A nanobody against a Mesorhizobium nucleotidyltransferase domain-containing protein

The starting design was a nanobody of 118 residues that sat against a helical stretch of its target, a nucleotidyltransferase domain-containing protein from Mesorhizobium sp. The structures and binding effects described here were all predicted by computation, with no experimental measurement behind them.

Target sequence, possibly one domain of the protein: MKSRSLLQAAGVFEMIFACRVAGICSDWYVFGSVARGAQLPSDIDILCIVQKPGDVSAVYRASEVHLLRAPIHLRILSVENEASLNFIKRCSAVPLL

Starting nanobody: QVQLQESGGGLVQAGGSLRLSCAASGTIFRLSAMGWYRQAPGKERELVAGISSSGITYYADSVKSRFTISRDNAKNTVYLQMNSLKPEDTAVYYCAAYLLGGTATRYWGQGTQVTVSS

A model of the two together, with the target as the first chain:
């Protein structure tokens, strides 16, 4: 609830939409203090999981103009990387859509 | 590192136009997202317009359709065309470069004053 309003104000959902318009198959999560309900975080930690490893750079390109709006720390992993790292579970990442 | 120099500010009547320029020195301009921010007295600095390294743009709602950001990678320069200026656009305008990568770093120019009189 409050985290969603913070993410909306920071432009996170506009960033996700830009990646989807660019045709990138990706799943998105929030982690860190925002996922735990912080109201005044110093950073907003966002995770993006891409289906194809070659799409990592495409996510950066589509996202970078939106990263100007707020202090977003964007982590991008492929499905293969996530399967190896188990980052979602280890960081208690919360899906955004 | 990256040095940013703004120019083109000044005094203009409401309804007028200005074009701001931001020349970047350094070798990493093509890899940077560029932004124009503004700060009016007593207010926080706000992003006005942004442009990605590949040319994707963003505009704040307050300036959408009136302002246009562009970049010329051959000249390492980013521009802000400001049309239909209003007194509320009065602020110091700052250019910034944002370099993606392991340690995201934002570089700031020194600012240029824009004053819009009614």
């Amino acid at each position: 609830m409050k985290s969603r309003s913070l993410l909306q104000a920071a432009g996170v959902f506009e960033m996700i939409f830009a990646c989807r318009v660019a045709g990138i198959c990706s799943d998105w999560y929030v982690f860190g203090s925002v996922a735990r309900g912080a109201q005044l975080p110093s950073d907003i930690d966002i995770l993006c999981i891409v289906q194809k490893p070659g799409d990592v750079s495409a996510v950066y390109r589509a996202s970078e103009v939106h990263l100007l709006r707020a202090p977003i720390h964007l982590r991008i992993l492929s499905v293969e990387n996530e399967a190896s790292l188990n980052f979602i579970k280890r960081c208690s990442a919360v899906p955004l859509l | 590192q990256v040095q940013l120099q703004e120019s083109g500010g000044g005094l203009v009547q409401a309804g007028g136009s200005l074009r701001l320029s931001c020349a970047a020195s350094g070798t990493i301009f093509r890899l940077s997202a560029m932004g124009w921010y503004r700060q009016a007295p007593g207010k926080e600095r706000e992003l006005v317009a942004g442009i990605s390294s590949s040319g994707i743009t963003y505009y704040a709602d307050s300036v959408k359709s009136r302002f246009t950001i562009s970049r010329d990678n051959a000249k390492n320069t980013v521009y802000l065309q400001m049309n239909s200026l209003k007194p509320e656009d009065t602020a110091v305008y700052y250019c910034a470069a944002y370099l993606l990568g392991g340690t995201a770093t934002r570089y700031w120019g020194q600012g240029t004053q824009v004053t819009v009189s009614s």

Residues are numbered sequentially along each chain, without an antibody numbering scheme. In the starting model, nanobody A33 lay against target E64 and L68. From CDR2, S52 also rested on E64, S53 hydrogen-bonded to it through both backbone and side chain, and Y58 lay against and hydrogen-bonded to target R69. Framework Y37 bonded to the backbone of target L68, and framework L47 covered L68 and R69. In CDR3, Y98 met target L67 and L68, L100 met target Y60 and L67, and R106 bonded to the L67 backbone. Each variant was built on and compared with the template, the best design up to that point.

I51Y, in CDR2, was predicted to be harmful. The isoleucine had only grazed target V65 and L68, and with tyrosine the nanobody could not be placed reliably. This position usually points into the nanobody's own core, so the large ring may have disturbed the support for CDR2.

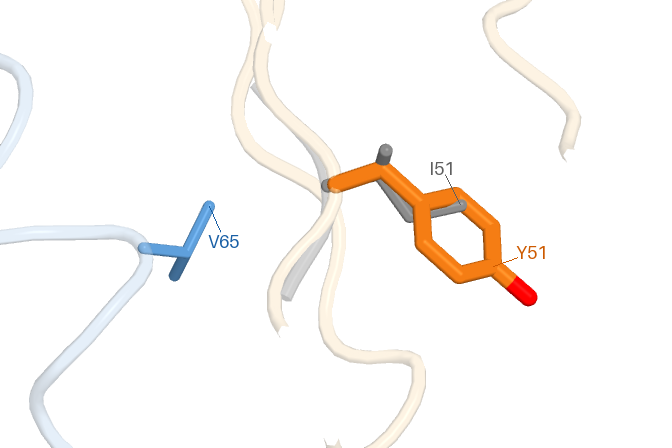
I51Y laid onto the template's pose near target V65, with the old side chain gray, the new one orange and target residues blue. In every panel, a dashed line is a polar contact in that particular model; the text follows the consensus of the predictions, so the two can differ.

L31I/T103N, spanning CDR1 and CDR3, ranked lower. L31 had brushed target E64, while T103 had no consistent partner. The variant's pose was uncertain, and such sparse contacts explain neither the loss nor which mutation caused it.

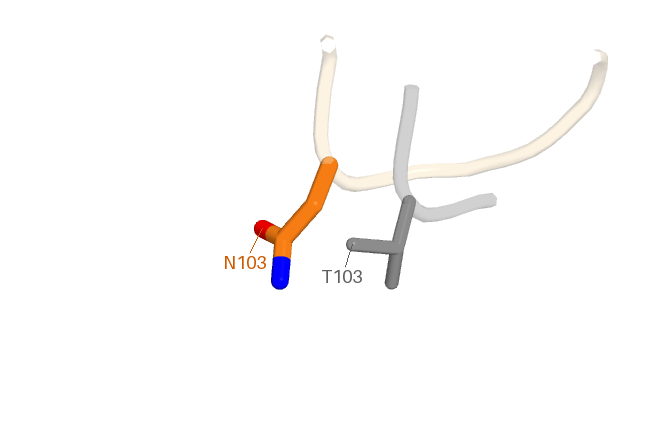
T103N laid onto the template's pose, with no target residue near enough to be drawn.

Y98K, in CDR3, was predicted to be helpful and became the template. Lysine lay against target L67 and L68 as tyrosine had. New hydrogen bonds appeared elsewhere, from the backbone of nanobody A33 to target E64 and from nanobody R106 to the backbone of target L68. The methylene chain of lysine can cover a leucine much as a ring does, and its slimmer, flexible shape probably let the neighboring residues settle closer.

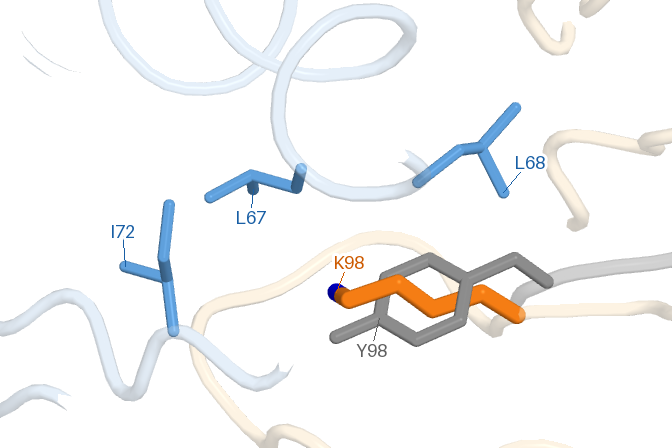
Y98K beside target L67, L68 and I72.

For L31T/G35D, both in CDR1, the predicted effect was strongly negative. L31 had been at the fringe of target E64 and G35 just within reach of target L68, and no dependable pose remained. A carboxylate crowded against a leucine is a plausible cause, although the two mutations were not separated.

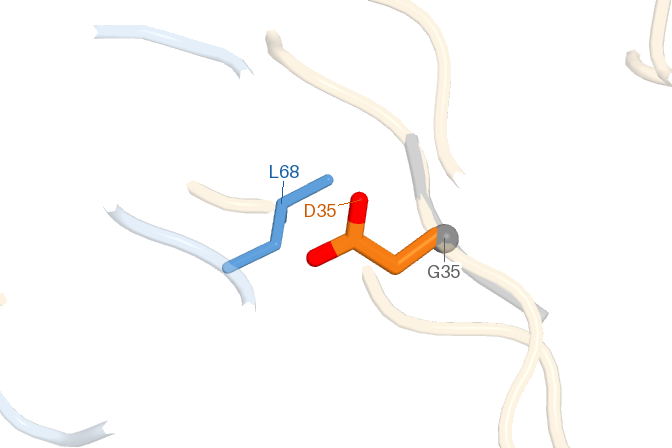
G35D laid onto the template's pose, next to target L68.

I56F/G101V ranked below the template. In CDR2, I56 had lightly touched target R61 and V65, whereas phenylalanine reached only V65. In CDR3, G101 had skimmed target Y60 and L67, and valine kept no regular contact. The added hydrophobic bulk bought no packing, and valine may also have restricted a loop shape that glycine allowed.

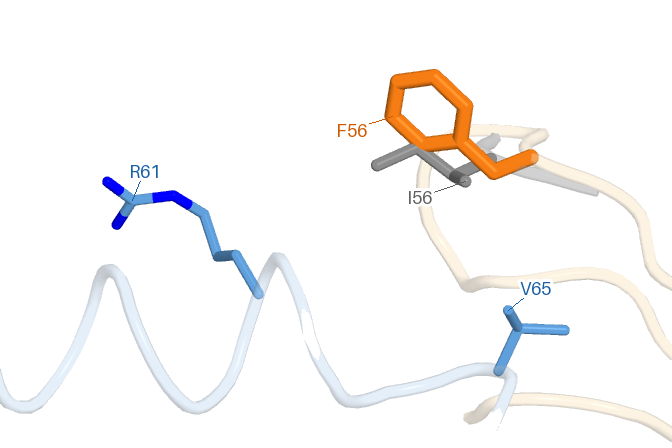
I56F with target R61 and V65.

K98Y/L100G, in CDR3, was predicted to be very harmful. In the template, K98 had covered target L67 and L68, and L100 had rested on target Y60 and E64. The variant could not be docked with confidence. It undid a favorable mutation, but tyrosine had been compatible with the starting pose, so stripping the side chain from position 100 probably added to the damage.

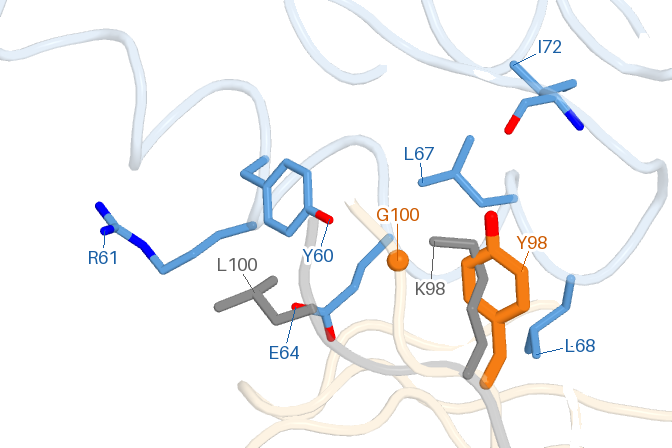
K98Y/L100G with target Y60, R61, E64, L67, L68 and I72.

The predicted effect of L31I/A33V, in CDR1, was negative. L31 had been marginal to target E64, but A33 had fitted against E64 and L68 and bonded to E64 through its backbone. The variant's placement was unreliable. A branched valine may be too large for that spot, though L31I had also been part of an earlier lower-ranked pair and could share the blame.

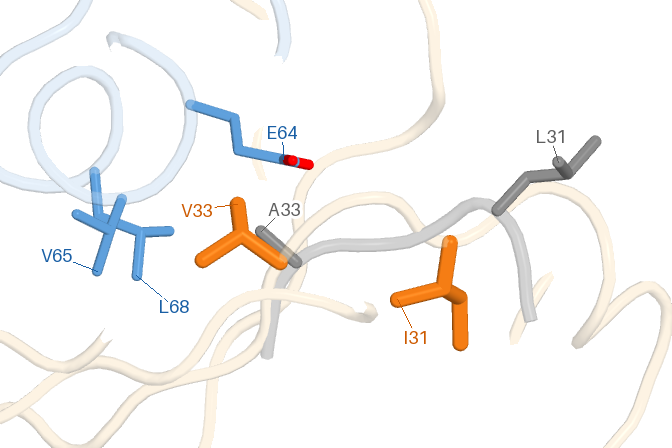
L31I/A33V near target E64, V65 and L68.

I51V, in CDR2, was predicted to be harmless, ranking level with the template, which kept its isoleucine. Valine made the same glancing contact with target V65 and L68. Together with I51Y, this suggested that the position accepts a compact, branched aliphatic residue more readily than a large aromatic one.

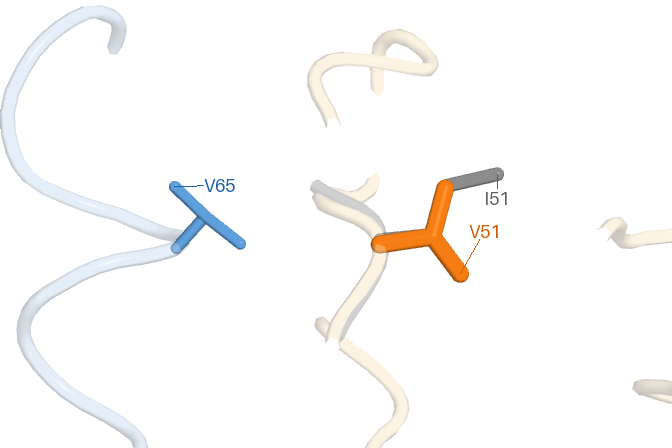
I51V beside target V65.

S32Y/G35R, in CDR1, ranked far lower. S32 and G35 had made only faint contact with target E64 and L68, respectively, and the larger residues left the pose unresolved. Both variants that replaced G35 had now fared very badly, with opposite charges. Lack of room would explain both, although each carried a second mutation.

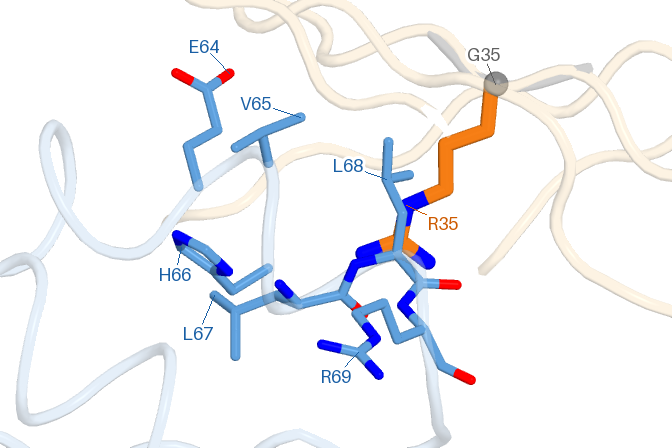
G35R laid onto the template's pose, with target residues E64 through R69.

For S53G/Y58R, in CDR2, the predicted effect was large and negative. S53 had hydrogen-bonded to target E64, and Y58 had lain across target V65 and R69. No trustworthy pose emerged. Glycine removed the hydroxyl that served the glutamate, while arginine exchanged an aromatic face for a positive charge near R69. Either change could have been costly.

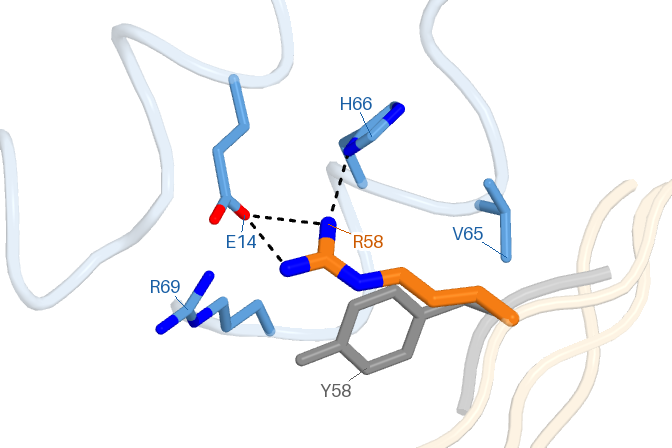
Y58R with target E14, V65, H66 and R69.

S53D alone was predicted to be harmful. Where the CDR2 serine had donated hydrogen bonds to target E64, aspartate brought a second negative charge close to it. The backbone bond from nanobody A33 to E64 disappeared too. Repulsion between the carboxylates is the likely reason, and it pointed to a need for a donor at position 53.

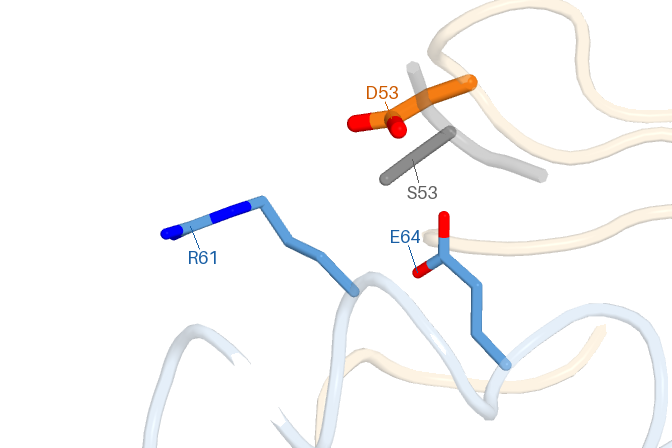
S53D near target R61 and E64.

A104S, in CDR3, left the ranking essentially unchanged and was not carried forward. Alanine had nestled against target P71 and H73, while serine had no lasting contact. That small patch of packing apparently contributed little to predicted binding in this template.

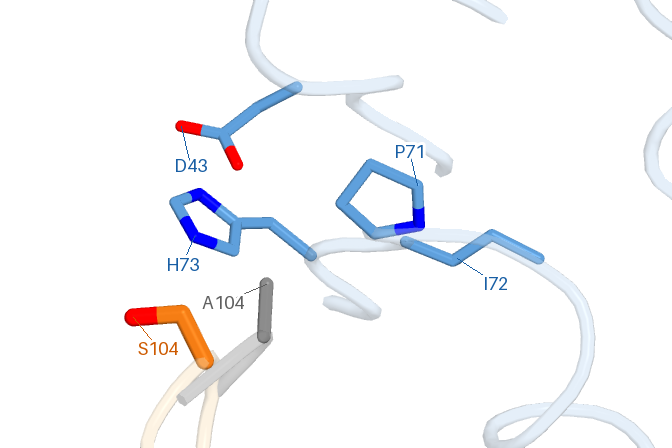
A104S with target D43, P71, I72 and H73.

S53T/L100R ranked higher and became the new template. In CDR2, threonine kept the backbone and side-chain hydrogen bonds to target E64 and also packed against it. In CDR3, arginine gave up the leucine's packing with target Y60 and E64 and only brushed E64, and nanobody A33 lost its backbone bond to that glutamate. The threonine methyl may have tightened the fit, and the arginine may have offered longer-range attraction, but this pair alone could not apportion the gain.

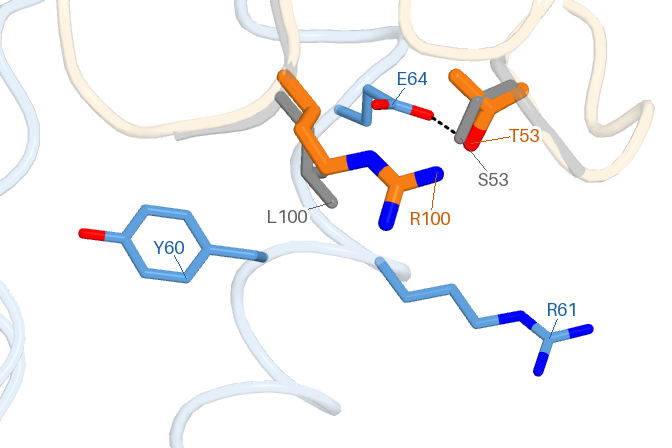
S53T/L100R with target Y60, R61 and E64.

The predicted effect of S52T, in CDR2, was negative. Serine had rested against target E64, and threonine contacted both E64 and V65. The wider contact does not explain the lower rank. Possibly the extra methyl wedged against the helix and shifted the loop, unlike the same addition one residue along.

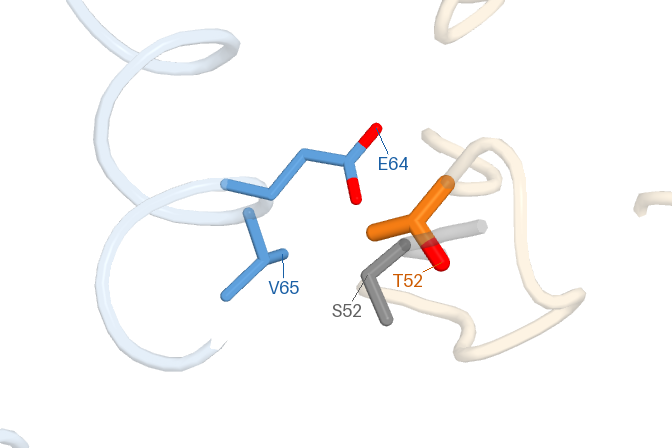
S52T against target E64 and V65.

G50D/S54M, also in CDR2, was predicted to be strongly harmful. G50 had just reached target V65 and L68, S54 had just reached target E64, and the variant had no well-defined pose. Aspartate would put both bulk and charge against a hydrophobic patch, which seems a likely problem, but a contribution from methionine could not be excluded.

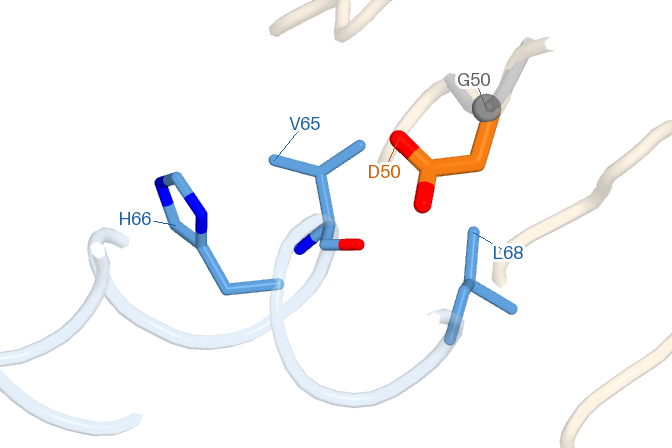
G50D laid onto the template's pose, near target V65, H66 and L68.

M34Y/R106H was predicted to be helpful and took over as the template. At position 34 in CDR1, tyrosine grazed target L68 just as methionine had. In CDR3, R106 had bonded to the backbone of target L67, L68 and A70, whereas histidine kept the L68 bond and lay against A70. Nanobody K98 now bonded to the backbone of target L67, A70 and I72, while nanobody Y58 lost its packing against target R69. Backbone carbonyls exposed at the end of a helix suit a lysine ammonium group, and the shorter histidine may have made room for it there. Neither mutation was tested alone, so an indirect effect of Y34 remained possible.

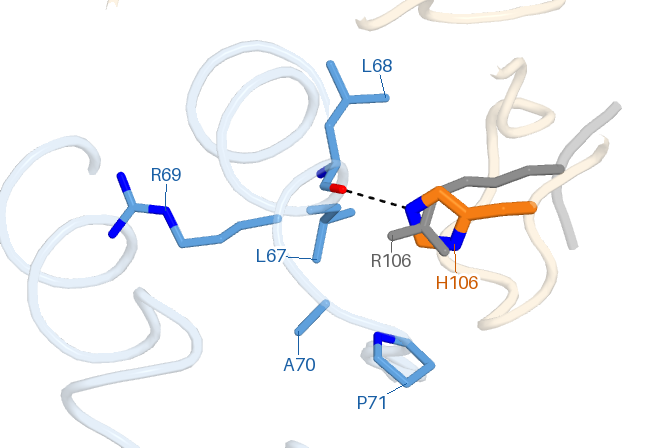
R106H with target L67, L68, R69, A70 and P71.

T53S, restoring the original CDR2 residue, ranked lower, and threonine was retained. Serine preserved the hydrogen bonds to target E64 but lost the packing against it. This single mutation isolated the methyl group and supported a role for T53 in the earlier gain from S53T/L100R.

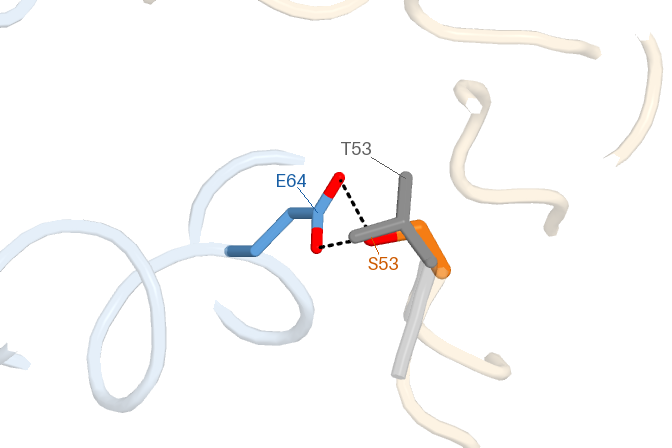
T53S beside target E64.

The best design overall was M34Y/S53T/Y98K/L100R/R106H, which ranked far above the start and had a confidently predicted interface. In its model, CDR3 also reached past the helix. The G101 backbone bonded to target Y60, G102 formed a backbone-to-backbone bond with target L74, and A104 lay against target D43, P71 and H73.

Final nanobody: QVQLQESGGGLVQAGGSLRLSCAASGTIFRLSAYGWYRQAPGKERELVAGISTSGITYYADSVKSRFTISRDNAKNTVYLQMNSLKPEDTAVYYCAAKLRGGTATHYWGQGTQVTVSS

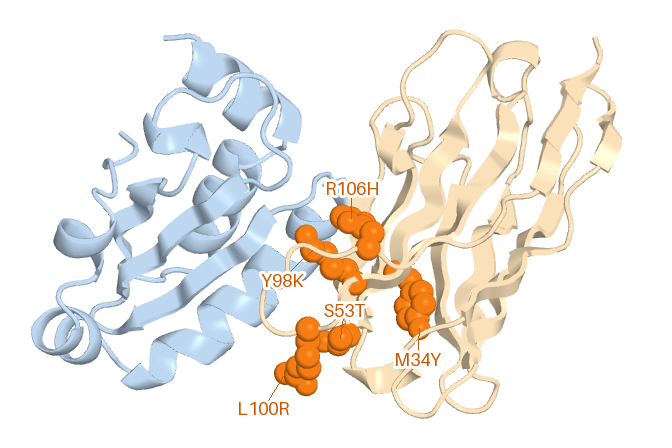
The whole final complex, with the target pale blue, the nanobody pale orange and the side chains that differ from the start as orange spheres.

For this target, the predictions favor a binder that grips E64, covers V65, L67 and L68, and donates hydrogen bonds to the backbone from L67 to I72. At E64, they favor threonine at nanobody position 53, combining a hydroxyl with close packing, supported by the small A33 and S52. At the end of the helix, they favor a long, flexible lysine at 98, accompanied in the best design by H106 and framework Y37 as further donors. Nanobody L47 and Y58 complete the cover over target V65, L68 and R69. Nanobody position 51 tolerated isoleucine or valine, and 104 alanine or serine.

The predictions disfavor an acid facing target E64, added bulk at nanobody position 52, and tyrosine at 51 or 98. On the weaker evidence of paired mutations, they also favor keeping alanine at 33, tyrosine at 58, a side chain at 100 and glycine at 35, 50 and 101, with particular caution about large or charged residues at 35 and 50, where the nanobody faces target L68.